Scientist: The target is a 2Fe-2S ferredoxin-type domain-containing protein from Gammaproteobacteria: MPQLNCIDPREQAIEVTFNPGETILQATHRAGVDGILAECGGGCSCATCHVILDHTWDGTLVGPSTQELDMLSFAVDPTPHSRLACQVELSDKHDGLSLSVAKRQY

The starting antibody Fv, numbered sequentially along each chain, is: VH: QVQLVQSGAEVKKPGSSVKVSCKASGGTSRYYYIHWVRQAPGQGLEWIGRIFPFTGTANYNQKFKGRATITADKSTSTAYMELSSLRSEDTAVYYCARDEVFSGTGFDYWGQGTLVTVSS VL: QIQLTQSPSSLSASVGDRVTITCSASSSVGNIYWYQQKPGKAPKAWIYYTNNLQSGVPSRFSGSGSGTDYTLTISSLQPEDFATYYCQQLNYPPDTFGGGTKVEIK

Structure prediction before any mutation:
């Protein structure tokens, strides 16, 4: 099973198995990763599923839509590698992807 | 400033192993990969693998899987690369290099290199 | 794995010349990174994300490209620019480097 390497807001490393086709939000919530609030339930109408991705994976991911970029502008301390977890779909080529949950969602 | 200091040059016989160290100092980042890259005399650069010291997770170029072992000791900020079953074609300068995971701009800091010579 | 083919493998040029080095990938990559290496020294990070100069890199250097075709350009060659330049991709494991382009004094 492919896995994510998640660093939660307490700087704990968590390996999260995922099924190809899932979003980062779906996989991390199933695994109980702390700190991803997703107040809108993954509808891309909030900025509370903010994660920072490993910079090397940009070429393997579908880039953010204009809607995601707009929502990211409301995230706490966004970076060039910030994404909304609900908007990042995973495939088997993303096995070993590292991400950090934003320290604060608000 | 970040600095990577590697262990000294080694001369080895075919069939033996070598273990090269890479000590990181300076800087404030906790989330970086240490990569291992080699350069045979007069040749280009070849990626061996990497480790994420924070998690201990290592990834390898398939060419070296089974012969290379990359480890890290977080308490000393030191990464190690061990290459077994050495052959003459493993003669190279071995570099460690750093890449920040979440904010990286490529391999931004490199060690000075460790010459490993494999000869009978 | 992704093969990176640099062209030319070596070139001779005079101070003041415009120099262009190409890096062609066997399949599409997200970004190309460039390194400068002088004899007896470790490589130095030079250009990241295709077109961004590392700190301290002179503005006469530039990078461009997308997909499979990338370039490094020196607008007016200086004595300190004589070195070997390597391109790299790190989006698709294993990380791969081009074969290098040696820039020599004419």
């Amino acid at each position: 099973m492919p896995q994510l390497n998640c660093i939660d807001p307490r700087e704990q490393a968590i390996e999260v198995t995922f099924n190809p086709g899932e979003t980062i939000l779906q996989a991390t919530h199933r695994a109980g990763v702390d700190g991803i609030l997703a107040e809108c339930g993954g509808g891309c109408s909030c900025a509370t599923c903010h994660v920072i991705l490993d910079h090397t994976w940009d070429g393997t991911l579908v880039g953010p839509s204009t809607q995601e970029l707009d929502m990211l502008s409301f995230a706490v301390d966004p970076t060039p590698h910030s994404r909304l977890a609900c908007q990042v779909e995973l495939s088997d080529k993303h096995d070993g992807l590292s991400l950090s949950v934003a320290k604060r969602q608000y | 400033q970040v600095q990577l200091v590697q262990s000294g040059a080694e001369v080895k016989k075919p069939g033996s192993s070598v273990k090269v160290s890479c000590k990181a100092s300076g800087g404030t980042s906790r989330y970086y990969y240490i990569h291992w890259v080699r350069q045979a005399p007069g040749q280009g650069l070849e990626w061996i693998g990497r480790i994420f010291p924070f998690t201990g997770t290592a990834n390898y170029n398939q060419k070296f899987k089974g012969r290379a072992t990359i480890t890290a000791d977080k308490s000393t900020s030191t990464a190690y690369m061990e290459l077994s079953s050495l052959r003459s074609e493993d003669t190279a300068v071995y570099y460690c290099a750093r890449d920040e995971v979440f904010s990286g701009t490529g391999f931004d800091y490199w060690g000075q290199g460790t010459l490993v010579t494999v000869s009978s | 794995q992704i093969q990176l083919t640099q062209s030319p493998s070596s070139l001779s040029a005079s101070v003041g010349d415009r120099v262009t080095i190409t890096c062609s990938a066997s399949s599409s990559v997200g970004n190309i990174y460039w390194y400068q290496q002088k004899p007896g020294k470790a490589p130095k990070a030079w250009i990241y994300y295709t077109n961004n100069l590392q700190s301290g890199v002179p503005s006469r250097f530039s990078g461009s490209g997308s997909g499979t075709d990338y370039t490094l350009t020196i607008s007016s060659l200086q004595p300190e620019d004589f070195a070997t330049y390597y391109c790299q991709q790190l989006n698709y494991p294993p990380d791969t480097f081009g074969g290098g382009t040696k820039v020599e004094i004419k």

Colleague: Every structure and effect on binding here is a computational prediction, not a measurement.

Scientist: What happens with heavy Y31→F/heavy V101→I/light L90→S?

Colleague: Heavy Y31 lies against target I7 and E11, hydrogen-bonding to the latter. Heavy V101 touches target D54 and pairs backbones with H55, while light L90 rests on target T56. The candidate ranks lower than the start. Heavy I101 keeps the valine's contacts, but heavy F31 loses the hydrogen bond, light S90 hardly reaches the target, and heavy F52 and F54 lose packing. No single replacement can be blamed.

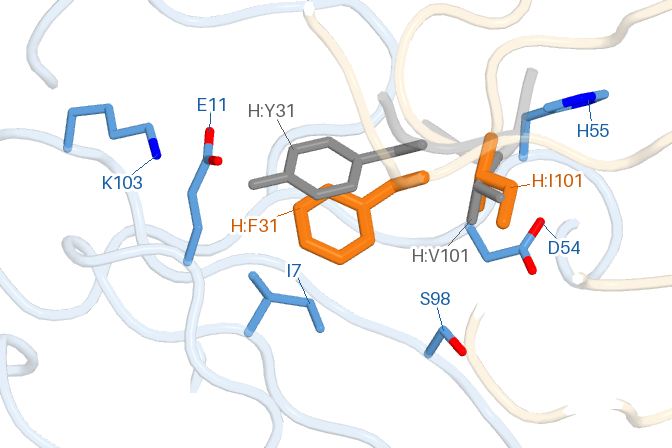
Heavy V101→I/Y31→F near target I7, E11, D54 and H55, with old side chains gray, new ones orange and target residues blue. Each close-up shows one of several predicted models, with close polar atoms joined by dashes; the description keeps to bonds found in a majority of the models.

Scientist: And heavy F102→L? That ring sits among target I7, I52, L53, D54, S98, L99 and S100.

Colleague: It is predicted to weaken binding greatly, and no reliable pose emerges. Leucine is also hydrophobic, but probably cannot cover this patch as a broad ring does.

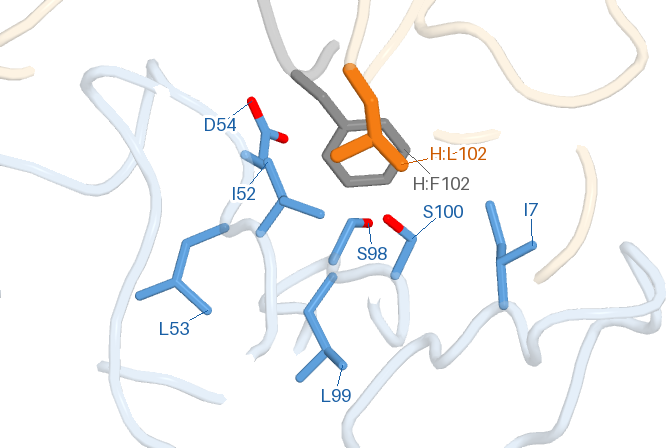
Heavy F102→L among target I7, I52, L53 and L99.

Scientist: What about heavy V101→L, where the valine contacts target D54 and H55?

Colleague: That ranks lower. Leucine keeps both the packing and the backbone hydrogen bond, so the contacts don't explain the decline.

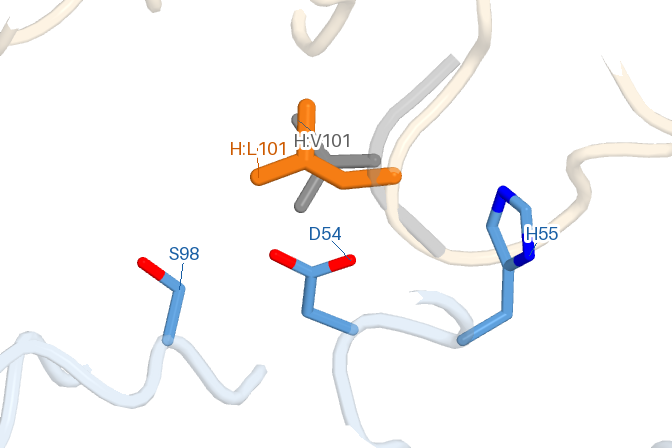
Heavy V101→L beside target D54, H55 and S98.

Scientist: How does heavy Y31→D/heavy D99→E/light L90→A fare?

Colleague: Heavy Y31 meets target I7 and E11, heavy D99 hydrogen-bonds to target H55, and light L90 touches target T56. The combination is predicted to be severely damaging, and its placement is uncertain. An aspartate near target E11 could be repelled, though that effect isn't isolated.

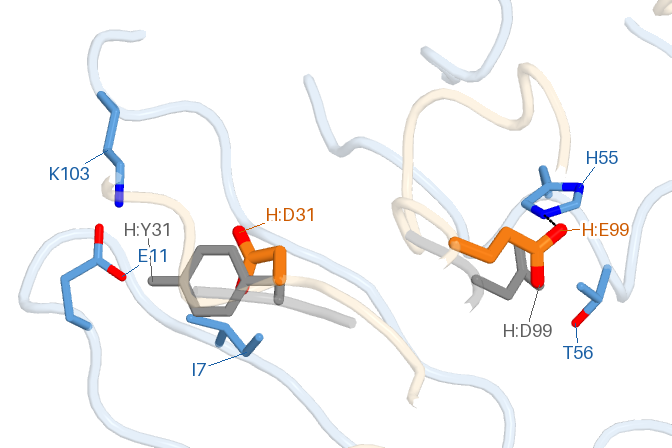
Heavy Y31→D/D99→E with target I7, E11, H55 and T56.

Scientist: Suppose the only replacement is heavy Y31→A, at the tyrosine facing target I7 and E11.

Colleague: The candidate ranks far lower, with no dependable pose. Alanine removes both ring and hydroxyl without adding charge, which suggests the position needs a side chain large enough to reach the target.

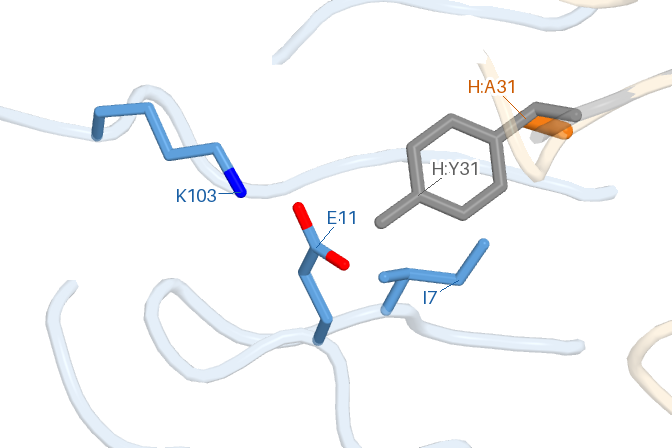
Heavy Y31→A near target I7 and E11.

Scientist: What comes of heavy Y33→V/heavy F102→G/light Y92→F?

Colleague: Heavy Y33 hydrogen-bonds to target D54, heavy F102 covers the patch around target L53 and L99, and light Y92 leans on target T60. The set is predicted to weaken binding sharply, leaving no trustworthy structure. Glycine presumably leaves the patch bare and loosens the loop, but the other replacements may contribute.

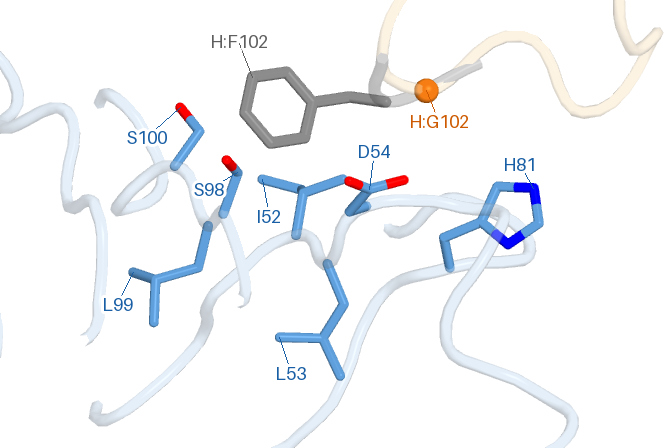
Heavy F102→G, overlaid on the earlier pose, with target I52, L53 and L99.

Scientist: And heavy Y31→A/G104→S/T105→S?

Colleague: Besides heavy Y31's contacts with target I7 and E11, the heavy G104 backbone hydrogen-bonds to target H55, which heavy T105 only grazes. This ranks far lower. Heavy A31 just brushes target I7, heavy S104 brushes target P80 and H81, and heavy S105 has no lasting partner. The alanine alone is predicted to be very damaging, so the serines' effect is unclear.

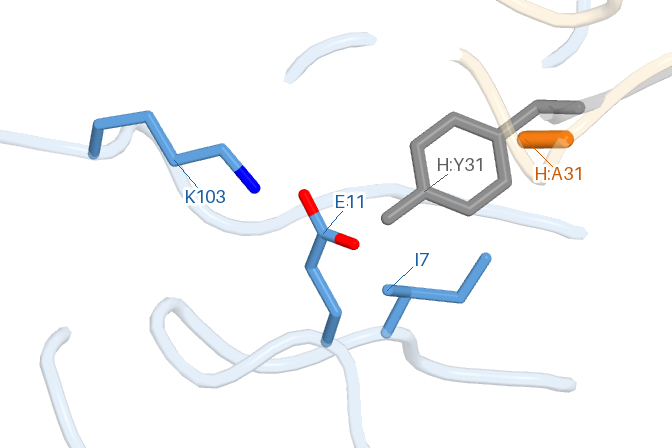
Heavy Y31→A with target I7, E11 and K103.

Scientist: What does light N31→R do? The asparagine has no consistent contact with the target.

Colleague: It is predicted to strengthen binding, and this becomes the working design. Light R31 forms a salt bridge with target D58 and hydrogen-bonds to the target H55 backbone. Its length and positive charge probably let it engage an acid that asparagine misses. Nearby, heavy R50 gains a bond to target T56, while light Y49 loses contacts with target H55 and H81.

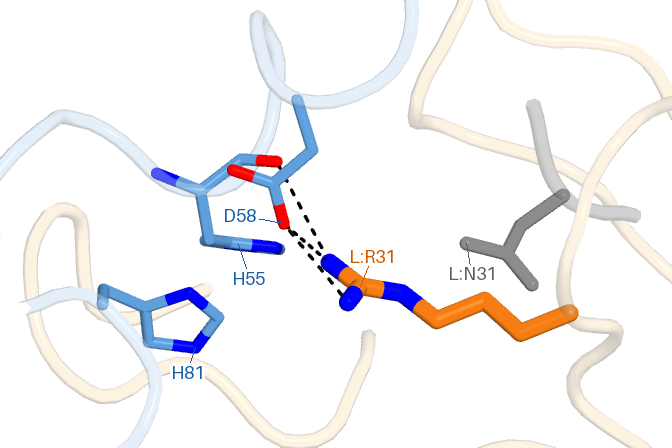
Light N31→R beside target H55, D58 and H81.

Scientist: From there, how about heavy F52→L, whose ring rests against target I7?

Colleague: It ranks below the working design. Leucine only skims target S98, so it seems too small to reproduce the ring's packing.

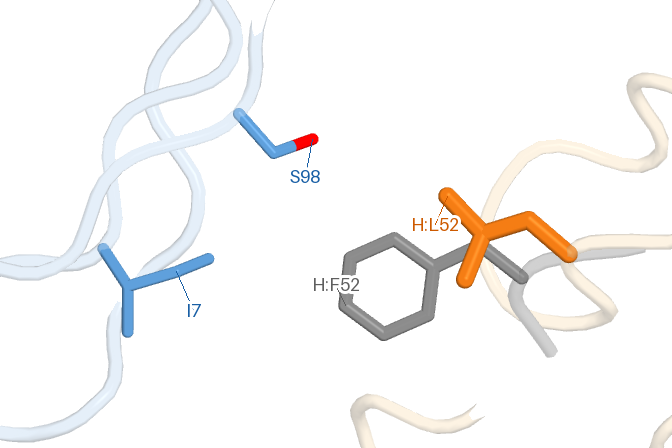
Heavy F52→L near target I7 and S98.

Scientist: And heavy Y31→V? Here the tyrosine touches target I7 and hydrogen-bonds to E11.

Colleague: That is predicted to be highly damaging. Valine holds no stable contact, and heavy F52 also lets go of target I7. Hydrophobic character without reach is apparently insufficient.

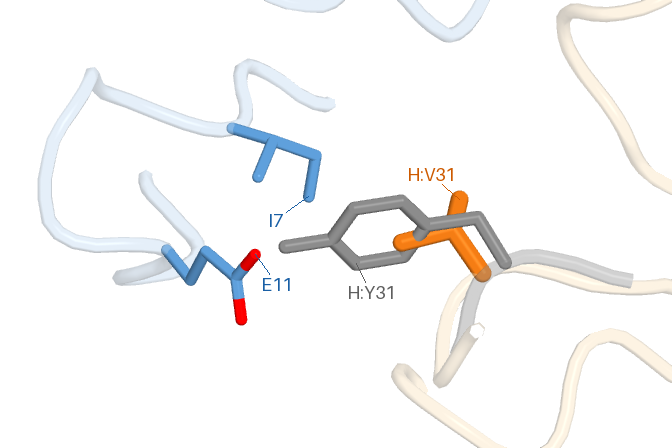
Heavy Y31→V with target I7 and E11.

Scientist: What about heavy Y31→F/light L90→D/light N91→Y?

Colleague: Heavy Y31 has those same contacts, light L90 now touches target H55, and light N91 hydrogen-bonds to the backbones of target H55 and G59. The candidate ranks higher, and all three replacements carry forward. Heavy F31 lies against target I7 and E11, light Y91 covers target D58 and G59, and light D90 only grazes target H55 and T56. Light R31 and Y49 gain hydrogen bonds to target H55. The credit can't be divided, but the heavy Y31 hydroxyl looks dispensable in this setting.

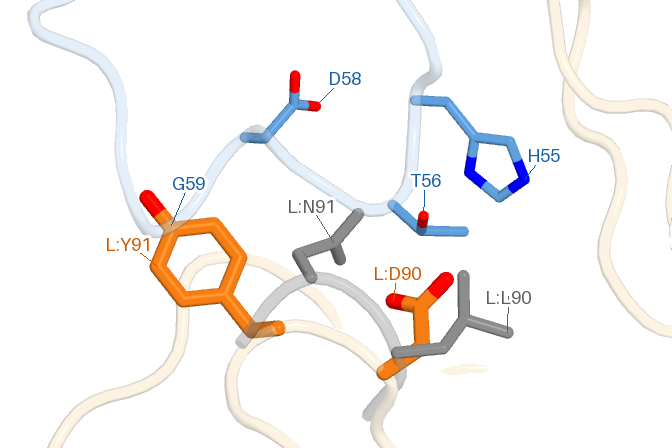
Light N91→Y/L90→D with target H55, T56, D58 and G59.

Scientist: How does heavy F54→N turn out? That ring contacts target I7 and A13.

Colleague: It is predicted to be advantageous and joins the working design. Asparagine retains the contact with target A13. Heavy Y33 gains a hydrogen bond to target S98, and heavy W47 and R50 settle against target W57, while heavy D99 and E100 release target H55. The smaller residue may let the antibody seat differently, so the benefit could arise away from the replacement.

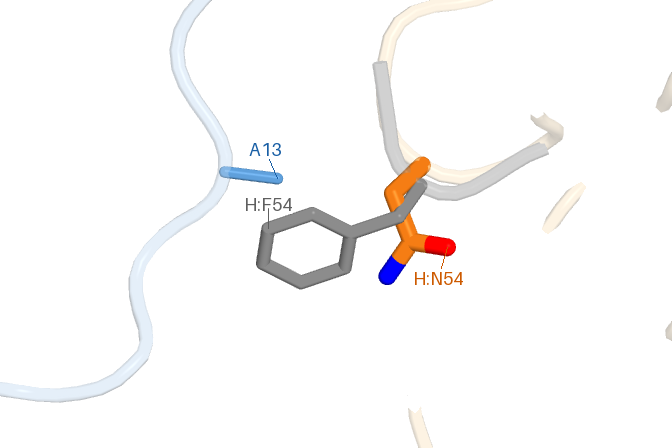
Heavy F54→N beside target A13, with the old binder overlaid on the new pose.

Scientist: What about light Y91→N? The tyrosine lies on target D58 and G59 and pairs backbones with both.

Colleague: The reversal is predicted to be tolerated, ranking about level, and the working design keeps tyrosine. Asparagine preserves the backbone bonds and adds a hydrogen bond to target D58, though light D90 loses one to target H55. Backbone pairing may matter more here than the ring.

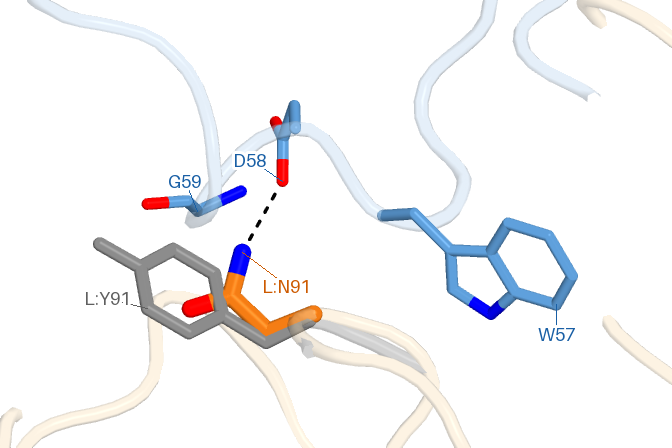
Light Y91→N near target W57, D58 and G59.

Scientist: And heavy F31→M/heavy R50→M/light R31→H?

Colleague: Heavy F31 touches target I7 and E11. Heavy R50 rests on target W57 and hydrogen-bonds to T56 and the G96 backbone, while light R31 engages target H55 and D58. The set is predicted to weaken binding. The methionines keep only target I7 and W57, respectively, and the histidine scarcely reaches target D58. Heavy R30 also loses its salt bridge to target E11. Lost polar contacts are a plausible shared cause.

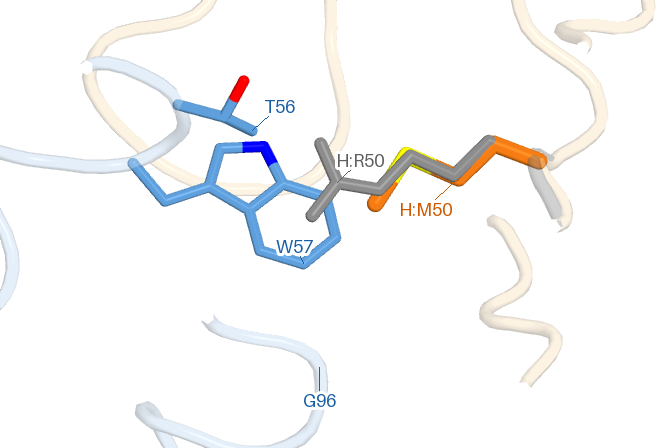
Heavy R50→M with target T56, W57 and G96.

Scientist: What follows from heavy N54→F/heavy E100→D/light R31→Y?

Colleague: Heavy N54 touches target A13, heavy E100 has no regular partner, and light R31 holds target H55 and D58. This ranks much lower. The antibody shifts, and heavy W47 and R50 leave target W57. Heavy F54 regains target I7, the heavy D100 backbone bonds to target H55, and light Y31 hydrogen-bonds to target H55 and D58 but cannot form a salt bridge. The restored ring and lost charge may both matter.

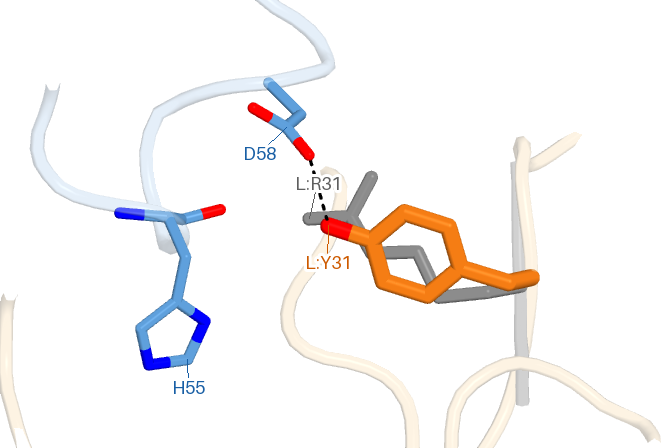
Light R31→Y near target H55 and D58, with the old binder overlaid on the new pose.

Scientist: How about light Y92→R, where the tyrosine sits against target G59 and T60?

Colleague: The ranking is essentially unchanged, so tyrosine stays. Arginine touches target G59 and bonds to its backbone, while heavy T57 and N59 lose bonds to target E15 and D95, respectively. Gains and losses may cancel.

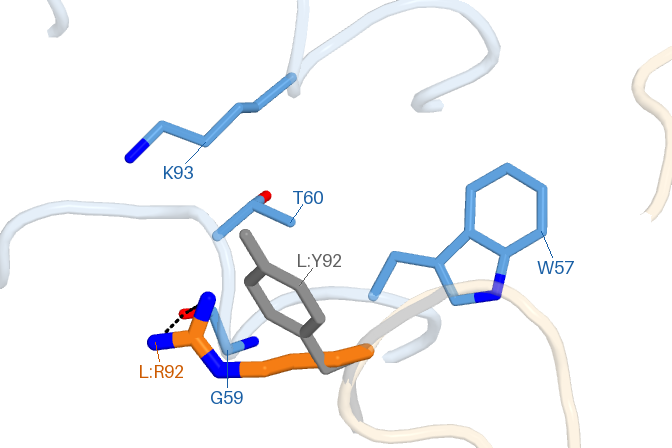
Light Y92→R with target W57, G59, T60 and K93.

Scientist: And heavy F52→L/heavy T55→S/light Y33→W?

Colleague: Heavy F52 now touches target N5 and A13. Heavy T55 hydrogen-bonds to target N5 and lies along A13 to E15, and light Y33 bonds to target H55. The candidate is predicted to be severely damaging. The pose moves, neither new heavy residue keeps a firm contact, and the tryptophan only skims target H55. Smaller side chains on the target's strands and a bulkier one by the histidine may together unseat the antibody.

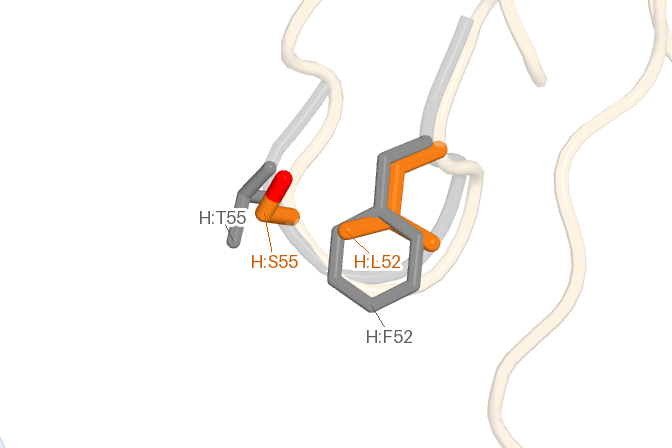
Heavy T55→S/F52→L, with the old binder overlaid on the new pose and no target residue near enough to draw.

Scientist: Which design ranks highest overall?

Colleague: The one carrying heavy Y31→F/heavy F54→N/light N31→R/light L90→D/light N91→Y. It ranks far above the start, with a confidently predicted interface: VH: QVQLVQSGAEVKKPGSSVKVSCKASGGTSRFYYIHWVRQAPGQGLEWIGRIFPNTGTANYNQKFKGRATITADKSTSTAYMELSSLRSEDTAVYYCARDEVFSGTGFDYWGQGTLVTVSS VL: QIQLTQSPSSLSASVGDRVTITCSASSSVGRIYWYQQKPGKAPKAWIYYTNNLQSGVPSRFSGSGSGTDYTLTISSLQPEDFATYYCQQDYYPPDTFGGGTKVEIK

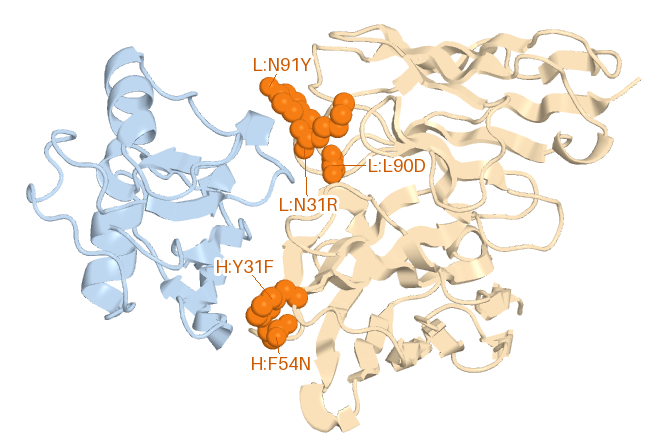
The whole final complex, target pale blue and binder pale orange, with side chains that differ from the start as orange spheres.

Scientist: So what does this target want from a binder?

Colleague: The predictions favor aromatic rings at heavy 102, over target I7, L53 and L99, at heavy 31, against target I7 and E11, and at heavy 52, beside target N5 and A13. Heavy 54, however, does better with small, polar asparagine than with phenylalanine, and heavy 101 with valine than with leucine.

They also favor arginine at light 31, opposite target D58. The modelled interface pairs heavy R30 with target E11, sets heavy T55 on the target's strands, gathers heavy W47 and R50 around target W57, and bonds light Y33 and D90 to target H55, though none of their contributions is isolated. Light 91 tolerates asparagine and light 92 arginine.

The predictions argue most clearly against trading the rings at heavy 31, 52 or 102 for smaller aliphatic side chains. Combinations that remove the charge at light 31 also rank lower.